# Mutating an antibody Fv against a sponge death domain protein

The starting design is an antibody Fv that sits against a mostly helical surface of a death domain-containing protein from Amphimedon queenslandica.

Target sequence: EVIKATGEHNTSTTRIKLDIKDLDIVIEELTILNHLPCHIWHDLGLQLGLYQPRLEDINEDNNGDSKKCFRQCMSAWLREEDKVREKGGHSWSSLATALDKEGKHSIATNIRDKYCK

Starting design: VH: EVQLVESGGGLVQPGGSLRLSCAASGFTFSKYAMNWVRQAPGKGLEWVGEIFISSYGYTTHYAESVKGRFTISRDDSKNSLYLQMNSLKTEDTAVYYCARLSITKRERETGKNAHGPWGQGTTVTVSS VL: DIVMTQTPLSLSVTPGQPASISCKSSQSLLYKEGIYELNWVLQKPGQSPQRLIYEASKRVSGVPDRFSGSGSGTDFTLKISRVEAEDVGVYYCMQRLDFTTFGQGTKLEIK

Structure prediction before any mutation:
Amino acid sequence: EVIKATGEHNTSTTRIKLDIKDLDIVIEELTILNHLPCHIWHDLGLQLGLYQPRLEDINEDNNGDSKKCFRQCMSAWLREEDKVREKGGHSWSSLATALDKEGKHSIATNIRDKYCK
Amino acid sequence: EVQLVESGGGLVQPGGSLRLSCAASGFTFSKYAMNWVRQAPGKGLEWVGEIFISSYGYTTHYAESVKGRFTISRDDSKNSLYLQMNSLKTEDTAVYYCARLSITKRERETGKNAHGPWGQGTTVTVSS
Amino acid sequence: DIVMTQTPLSLSVTPGQPASISCKSSQSLLYKEGIYELNWVLQKPGQSPQRLIYEASKRVSGVPDRFSGSGSGTDFTLKISRVEAEDVGVYYCMQRLDFTTFGQGTKLEIK
Repeated sequence: EVIKATGEHNTSTTRIKLDIKDLDIVIEELTILNHLPCHIWHDLGLQLGLYQPRLEDINEDNNGDSKKCFRQCMSAWLREEDKVREKGGHSWSSLATALDKEGKHSIATNIRDKYCK
Repeated sequence: EVQLVESGGGLVQPGGSLRLSCAASGFTFSKYAMNWVRQAPGKGLEWVGEIFISSYGYTTHYAESVKGRFTISRDDSKNSLYLQMNSLKTEDTAVYYCARLSITKRERETGKNAHGPWGQGTTVTVSS
Repeated sequence: DIVMTQTPLSLSVTPGQPASISCKSSQSLLYKEGIYELNWVLQKPGQSPQRLIYEASKRVSGVPDRFSGSGSGTDFTLKISRVEAEDVGVYYCMQRLDFTTFGQGTKLEIK
């Protein structure tokens, strides 16, 4: 009973803000576990609050490789670059909202169920 | 020589459709997001929309005034940009330009090739 | 949408005299590290638009040094130190931080 309560208490801490150390977890959750196509990275970045010139620079710096661009985009989001804070910051909840706006409702639901409840 | 050449403008009735084309040459078309910008008679420039590149998934964004009625597409193998305009209104009467509005980091460092390009425009007239 | 407001909308200048055009944005155009995503575009009579200034103050290669851009935050200025006949046209400020929007344009004429 006490162990189960402690475990549920740990679950509630998953709603706190993420940071750059969580990058690999975010990438794995989206692309491996939920099969999010990496080419969505640009529009997802816009929904998360990143500016167009940043996304253009990411694309140029990675020679158009969508997988690398996706990683750099998520890294910028976790650093709260541009207007990310105004769009809800670097949290699983904000990510799920952005995914809904991009039509990825199933993935957004999975994220909310796993990390936001 | 870097060029953009629009075509397909003409006279259409309200509610009609028209497809504009833009042929690009002299630069690596597939590397750049492309834009449509219009200019109504006697008015200023108004952004219509943008289509992104392969690494972005070829996504598109539109001004609210045309959303749902206009569709931008591109064919990188033909260096061509397109604007499909449906449900045209008299307010859509304008010269339509295709334009490269982004500049790369390298172009920003040198200032070279940062003028444009913009096409010469093609005229769309929507009237009864 | 970021709204861009230009003043004046029309400017008549004696050749050789300076000209100054103001552009105000509805929100900061700061991108990063003092870089502002503000462009100046010129449309000469009968011609297509062309960019003159990017990042608020940087001249496109080949643009005469009598053109200078300045400003920060939401307030930007284009100056022409000595206007020449070839400078006539309509000047637009343009932001590309969040999609693209243009100012209303400033028509420059020689008197």

Binder residues are labelled VH or VL and numbered sequentially along each chain. CDR-H2 lies against target Trp41, His42 and Asn59, while CDR-H3 meets the target's acidic Asp57, Glu60 and Asp61. CDR-L1 and CDR-L3 cover target Tyr51 through Arg54. All structures and effects on binding are computed by a model, not measured.

## Round 1: VH S55V

Q: In CDR-H2, VH Ser55 hydrogen-bonds to target Asn59, rests on Gly64, and bonds through its backbone to Trp41 and Ser66. How does valine alter the interaction?

A: The predicted interaction is essentially unaltered, so the starting design remains the current lead. Valine only grazes target His39, Asn59 and Gly64. New contacts elsewhere, including a salt bridge from VL Lys32 to target Asp57, may compensate.

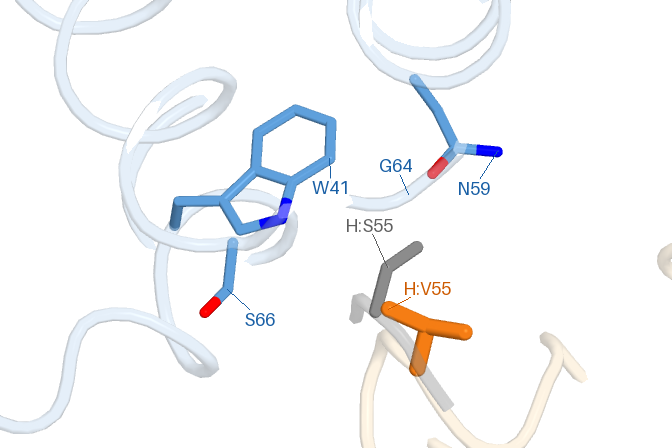
VH S55V, with the old side chain gray, the new one orange, and target Trp41, Asn59, Gly64 and Ser66 blue. In every panel, a dashed line is a polar contact in that particular model; the text counts only contacts that most of the models share.

## Round 2: VL E37M

Q: VL Glu37, in CDR-L1, lies against target Pro53. Does the methionine variant hold the target more tightly?

A: Seemingly yes, by prediction, and it becomes the current lead. Methionine keeps that contact, while VH Ser102 gains a hydrogen bond to target Glu56 and VL Phe99 reaches target Leu46. A nonpolar side chain probably suits the proline ring better than a charged one.

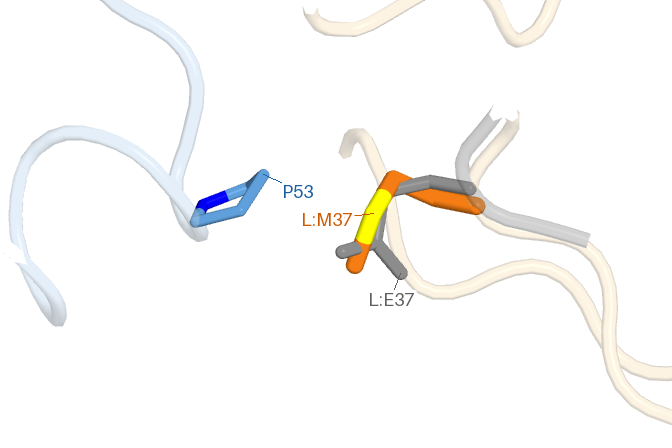
VL E37M beside target Pro53.

## Round 3: VH S55R

Q: VH Ser55 still contacts target Trp41, Asn59, Gly64 and Ser66. Would arginine hurt binding?

A: No real effect is predicted, and serine stays. Arginine retains only the contact with target Gly64, which suggests that serine's hydrogen bonds are dispensable.

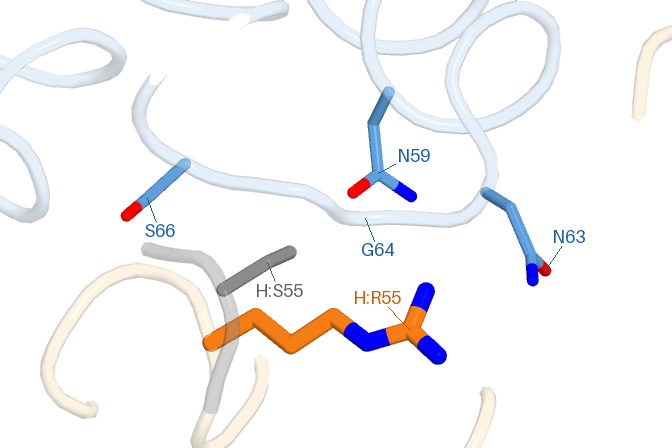
VH S55R with target Asn59, Asn63, Gly64 and Ser66.

## Round 4: VL D98E

Q: VL Asp98, in CDR-L3, just brushes target Gln52. True or false: the glutamate variant and the current lead bind about equally?

A: False; the variant is predicted to bind better and is carried forward. Glutamate, longer by one methylene group, forms a salt bridge with target Lys83. Either the charge pairing or a better local fit could be responsible.

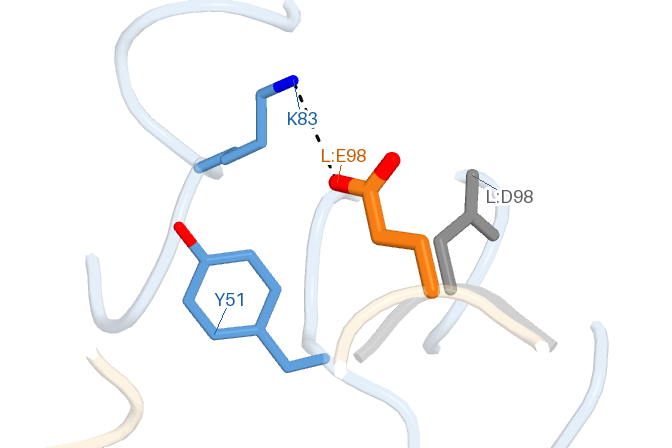
VL D98E near target Tyr51 and Lys83.

## Round 5: VL E98Q

Q: VL Glu98 now pairs with target Lys83. Does the design gain or lose affinity with glutamine?

A: Neither; computed affinity is conserved, and glutamate stays. Glutamine gives up the salt bridge and only skims target Tyr51 and Gln52. The advantage over aspartate therefore seems to owe more to side-chain length than to charge pairing.

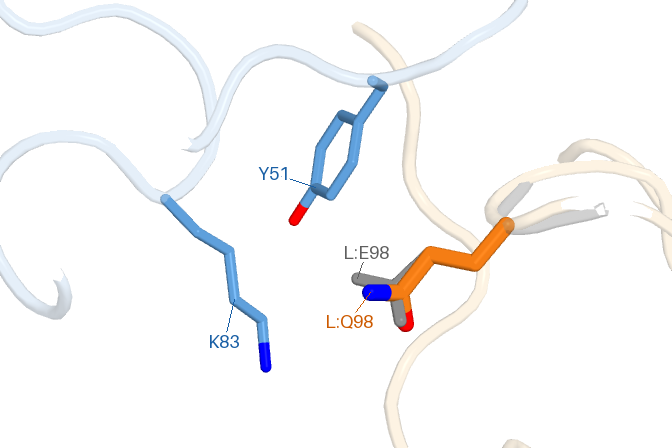
VL E98Q near target Tyr51 and Lys83.

## Round 6: VH F52Y

Q: VH Phe52, in CDR-H2, rests against target His42 and Gln52. How does tyrosine change the interaction?

A: Modelled binding hardly changes, so the mutation is dropped. Tyrosine stays on target His42 and adds hydrogen bonds to Gln52 and Glu56. These may merely repay the cost of taking polar groups out of water.

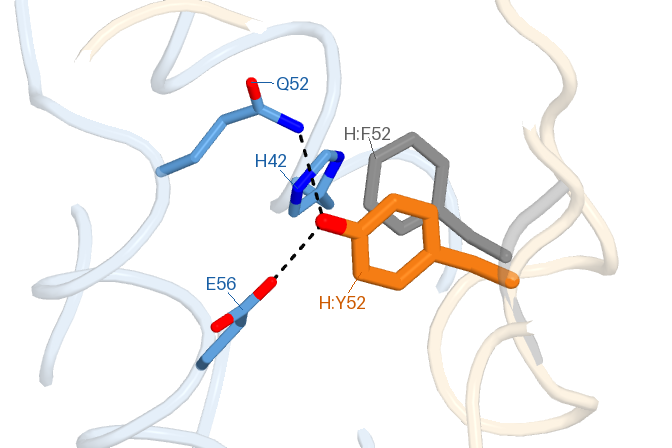
VH F52Y with target His42, Gln52 and Glu56.

## Round 7: VL L97P

Q: VL Leu97, in CDR-L3, nestles against target Tyr51 and Pro53, and its backbone hydrogen-bonds to that of Gln52. Does proline give a tighter hold?

A: Seemingly not; the predicted grip loosens greatly, and leucine stays. Proline keeps target Tyr51 and the backbone bond but loses Pro53, and VH Ser102 loses its bond to target Glu56. The short, rigid ring probably fits this site poorly.

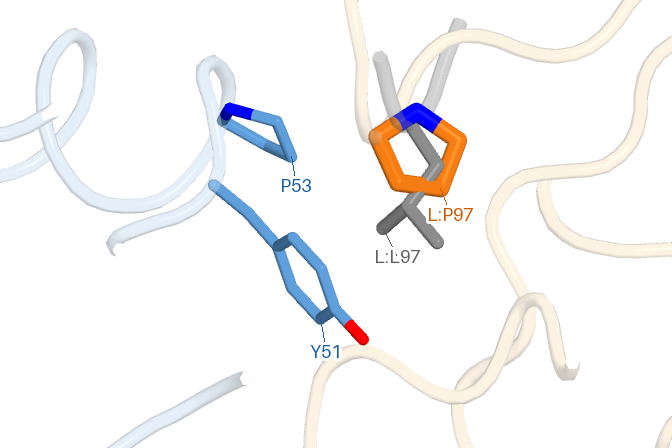
VL L97P beside target Tyr51 and Pro53.

## Round 8: VH S102N

Q: VH Ser102, in CDR-H3, hydrogen-bonds to target Glu56. Would asparagine hurt how the binder sticks?

A: No, little effect is expected, and the current lead stands. Asparagine scarcely reaches target Glu56, so that hydrogen bond appears to contribute little alone.

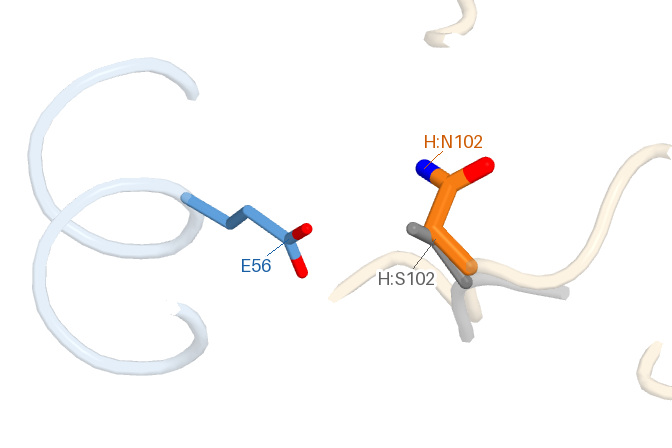
VH S102N beside target Glu56.

## Round 9: VH F52T

Q: The ring of VH Phe52 contacts target His42 and Gln52. True or false: a threonine variant binds about as well as the current lead?

A: True, as modelled, and phenylalanine stays. Threonine makes only glancing contact with target His42. With phenylalanine, tyrosine and threonine faring alike, an aromatic ring seems optional here.

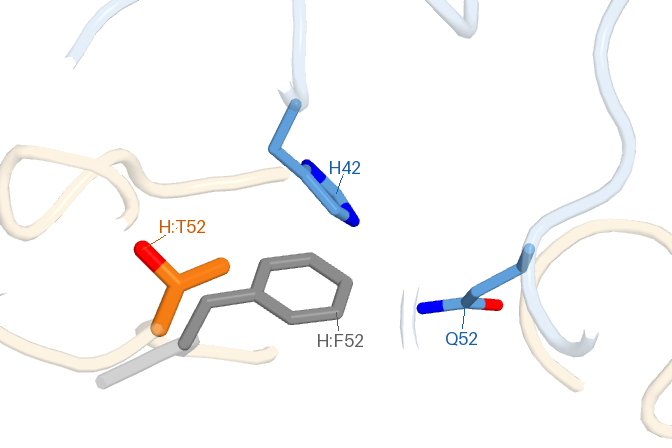
VH F52T with target His42 and Gln52.

## Round 10: VL L97W

Q: VL Leu97 touches target Tyr51 and Pro53 and shares a backbone hydrogen bond with Gln52. Is affinity gained or lost with tryptophan?

A: Predicted affinity falls sharply, and the mutation is discarded. Tryptophan keeps only target Tyr51, and the bond from VH Ser102 to target Glu56 goes again. Both proline and tryptophan are costly, which suggests that leucine's shape matters beyond simple hydrophobicity.

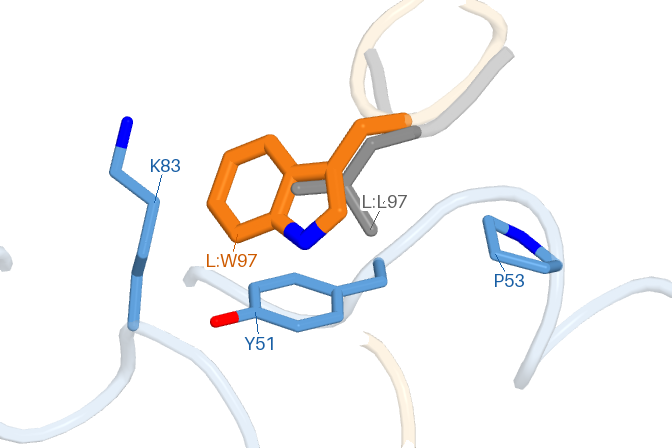
VL L97W with target Tyr51, Pro53 and Lys83.

## Round 11: VH T104I

Q: VH Thr104, in CDR-H3, lightly touches target Glu60. What does isoleucine do to the interaction?

A: It leaves computed binding about the same and is not kept. Isoleucine makes fuller contact with target Glu60, but a hydrocarbon probably gains little beside an acidic side chain.

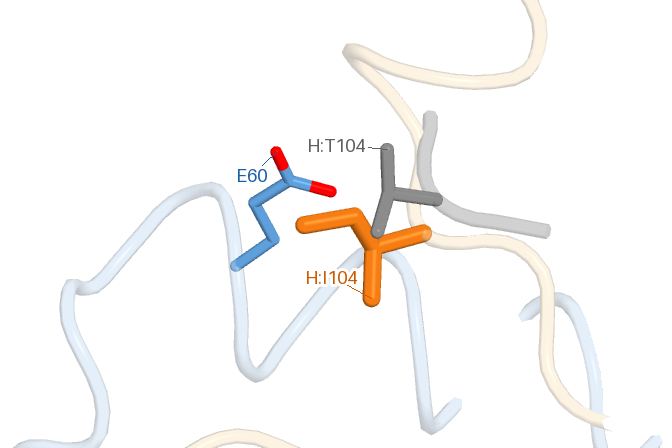
VH T104I beside target Glu60.

## Round 12: VH G111K

Q: VH Gly111, in CDR-H3, has no lasting contact with the target. Does lysine tighten the hold?

A: Seemingly not; the modelled grip stays similar, and glycine remains. Lysine finds no stable partner on the target either, so its positive charge presumably goes unused.

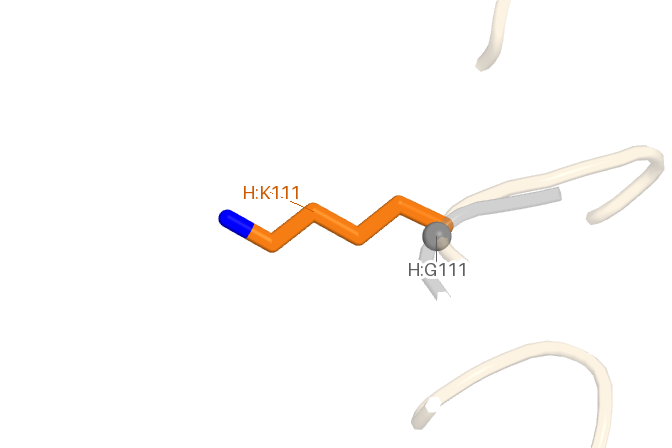
VH G111K, with no target residue close enough to draw.

## Round 13: VL Y31F

Q: VL Tyr31, in CDR-L1, lies on target Pro53 and Arg54 and hydrogen-bonds to Asp57. Would phenylalanine weaken binding?

A: No, the prediction shows no real effect, and tyrosine stays. The ring still covers target Pro53 and Arg54, while the lost hydroxyl and its hydrogen bond appear expendable.

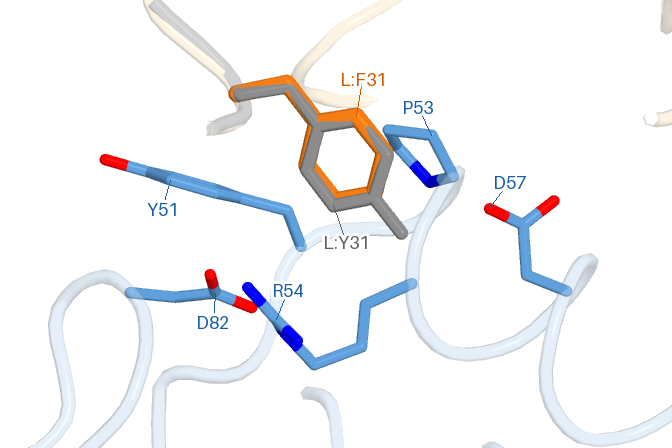
VL Y31F with target Tyr51, Pro53, Arg54, Asp57 and Asp82.

## Round 14: VH Y56M

Q: VH Tyr56, in CDR-H2, presses against target Trp41, His42 and Asn59. True or false: the methionine variant and the current lead bind about equally?

A: False; predicted binding improves, and the variant becomes the current lead. Methionine keeps those contacts and adds target Leu55 and Glu56, while VH Thr59 shifts its hydrogen bond from target Asp43 to His42. The flexible chain probably settles between the helices better than a flat ring can.

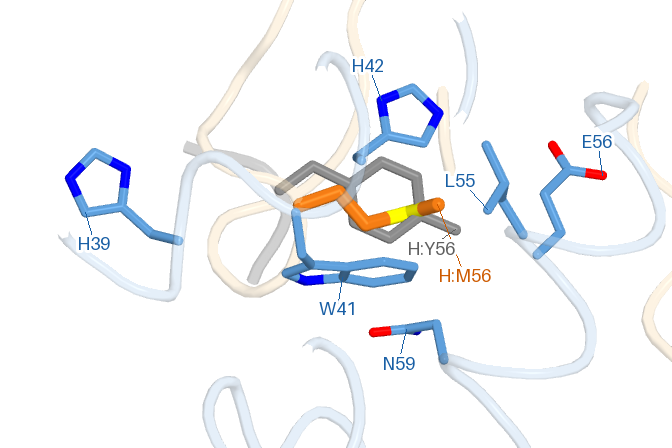
VH Y56M among target His39, Trp41, His42, Leu55, Glu56 and Asn59.

## Round 15: VH R108I

Q: VH Arg108, in CDR-H3, forms a salt bridge with target Asp57. Does isoleucine raise or lower affinity?

A: Neither; expected affinity is conserved, and arginine stays. Isoleucine makes no consistent target contact, but VL Lys32 now pairs with target Asp57, possibly covering the loss.

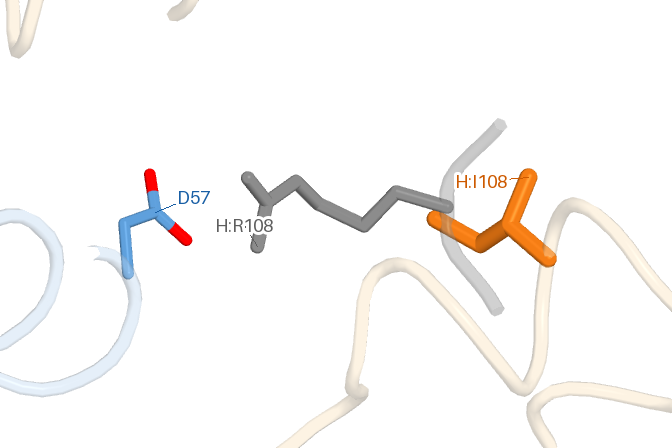
VH R108I near target Asp57.

## Round 16: VH I103V

Q: VH Ile103, in CDR-H3, makes no persistent target contact. How does valine alter the interaction?

A: Predicted binding is much the same, and the current lead stands. Valine also stays clear of the target, which likely explains the result, although nearby VH Lys105 now leans on target Asp61.

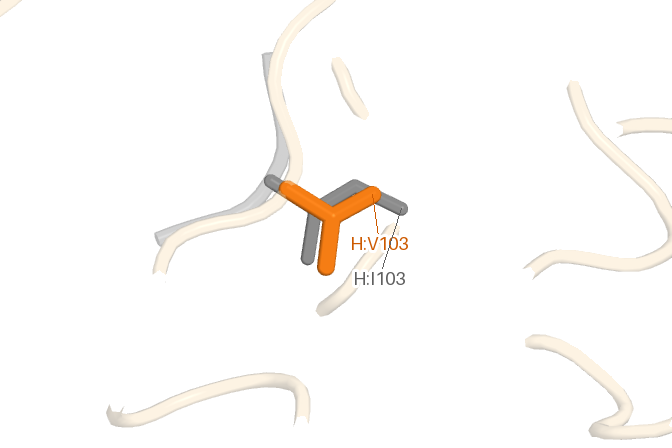
VH I103V, with no target residue near enough to show.

## The final design: VH Y56M + VL E37M + VL D98E

The best design carries these three mutations and is predicted to bind far better than the starting design.

Final sequences: VH: EVQLVESGGGLVQPGGSLRLSCAASGFTFSKYAMNWVRQAPGKGLEWVGEIFISSMGYTTHYAESVKGRFTISRDDSKNSLYLQMNSLKTEDTAVYYCARLSITKRERETGKNAHGPWGQGTTVTVSS VL: DIVMTQTPLSLSVTPGQPASISCKSSQSLLYKEGIYMLNWVLQKPGQSPQRLIYEASKRVSGVPDRFSGSGSGTDFTLKISRVEAEDVGVYYCMQRLEFTTFGQGTKLEIK

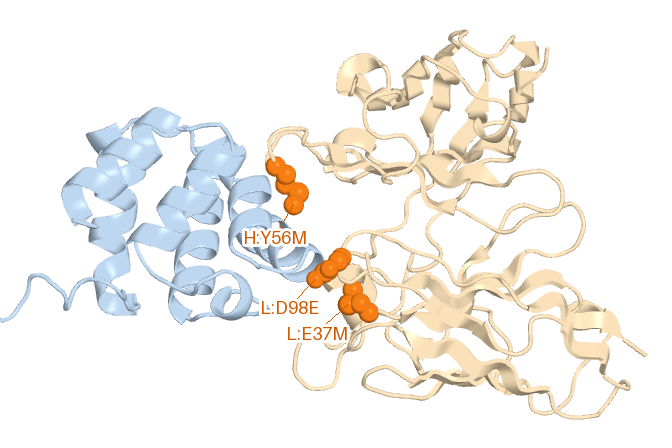
The final complex, with the target pale blue, the binder pale orange, and side chains that differ from the start as orange spheres.

## What this target wants from a binder

The predictions favor well-fitted nonpolar side chains at two patches. Around target Tyr51 and Pro53, they prefer leucine at VL 97, the most sensitive position tested, and methionine over glutamate at VL 37. Among target Trp41, His42 and Leu55, they prefer flexible methionine to tyrosine at VH 56. Near target Lys83, VL 98 does better with glutamate than aspartate, and glutamine serves about as well.

The changes to avoid are proline and tryptophan at VL 97, both predicted to be very costly. Extra hydrogen bonds at VH 52 and changes at the noncontacting VH 103 and VH 111 bring no computed gain. The polar contacts of VH Ser55, VH Ser102, VH Arg108 and VL Tyr31 can each be given up singly, sometimes with other contacts forming in their place. Overall, the predictions favor shape and fit over any one of these polar bonds.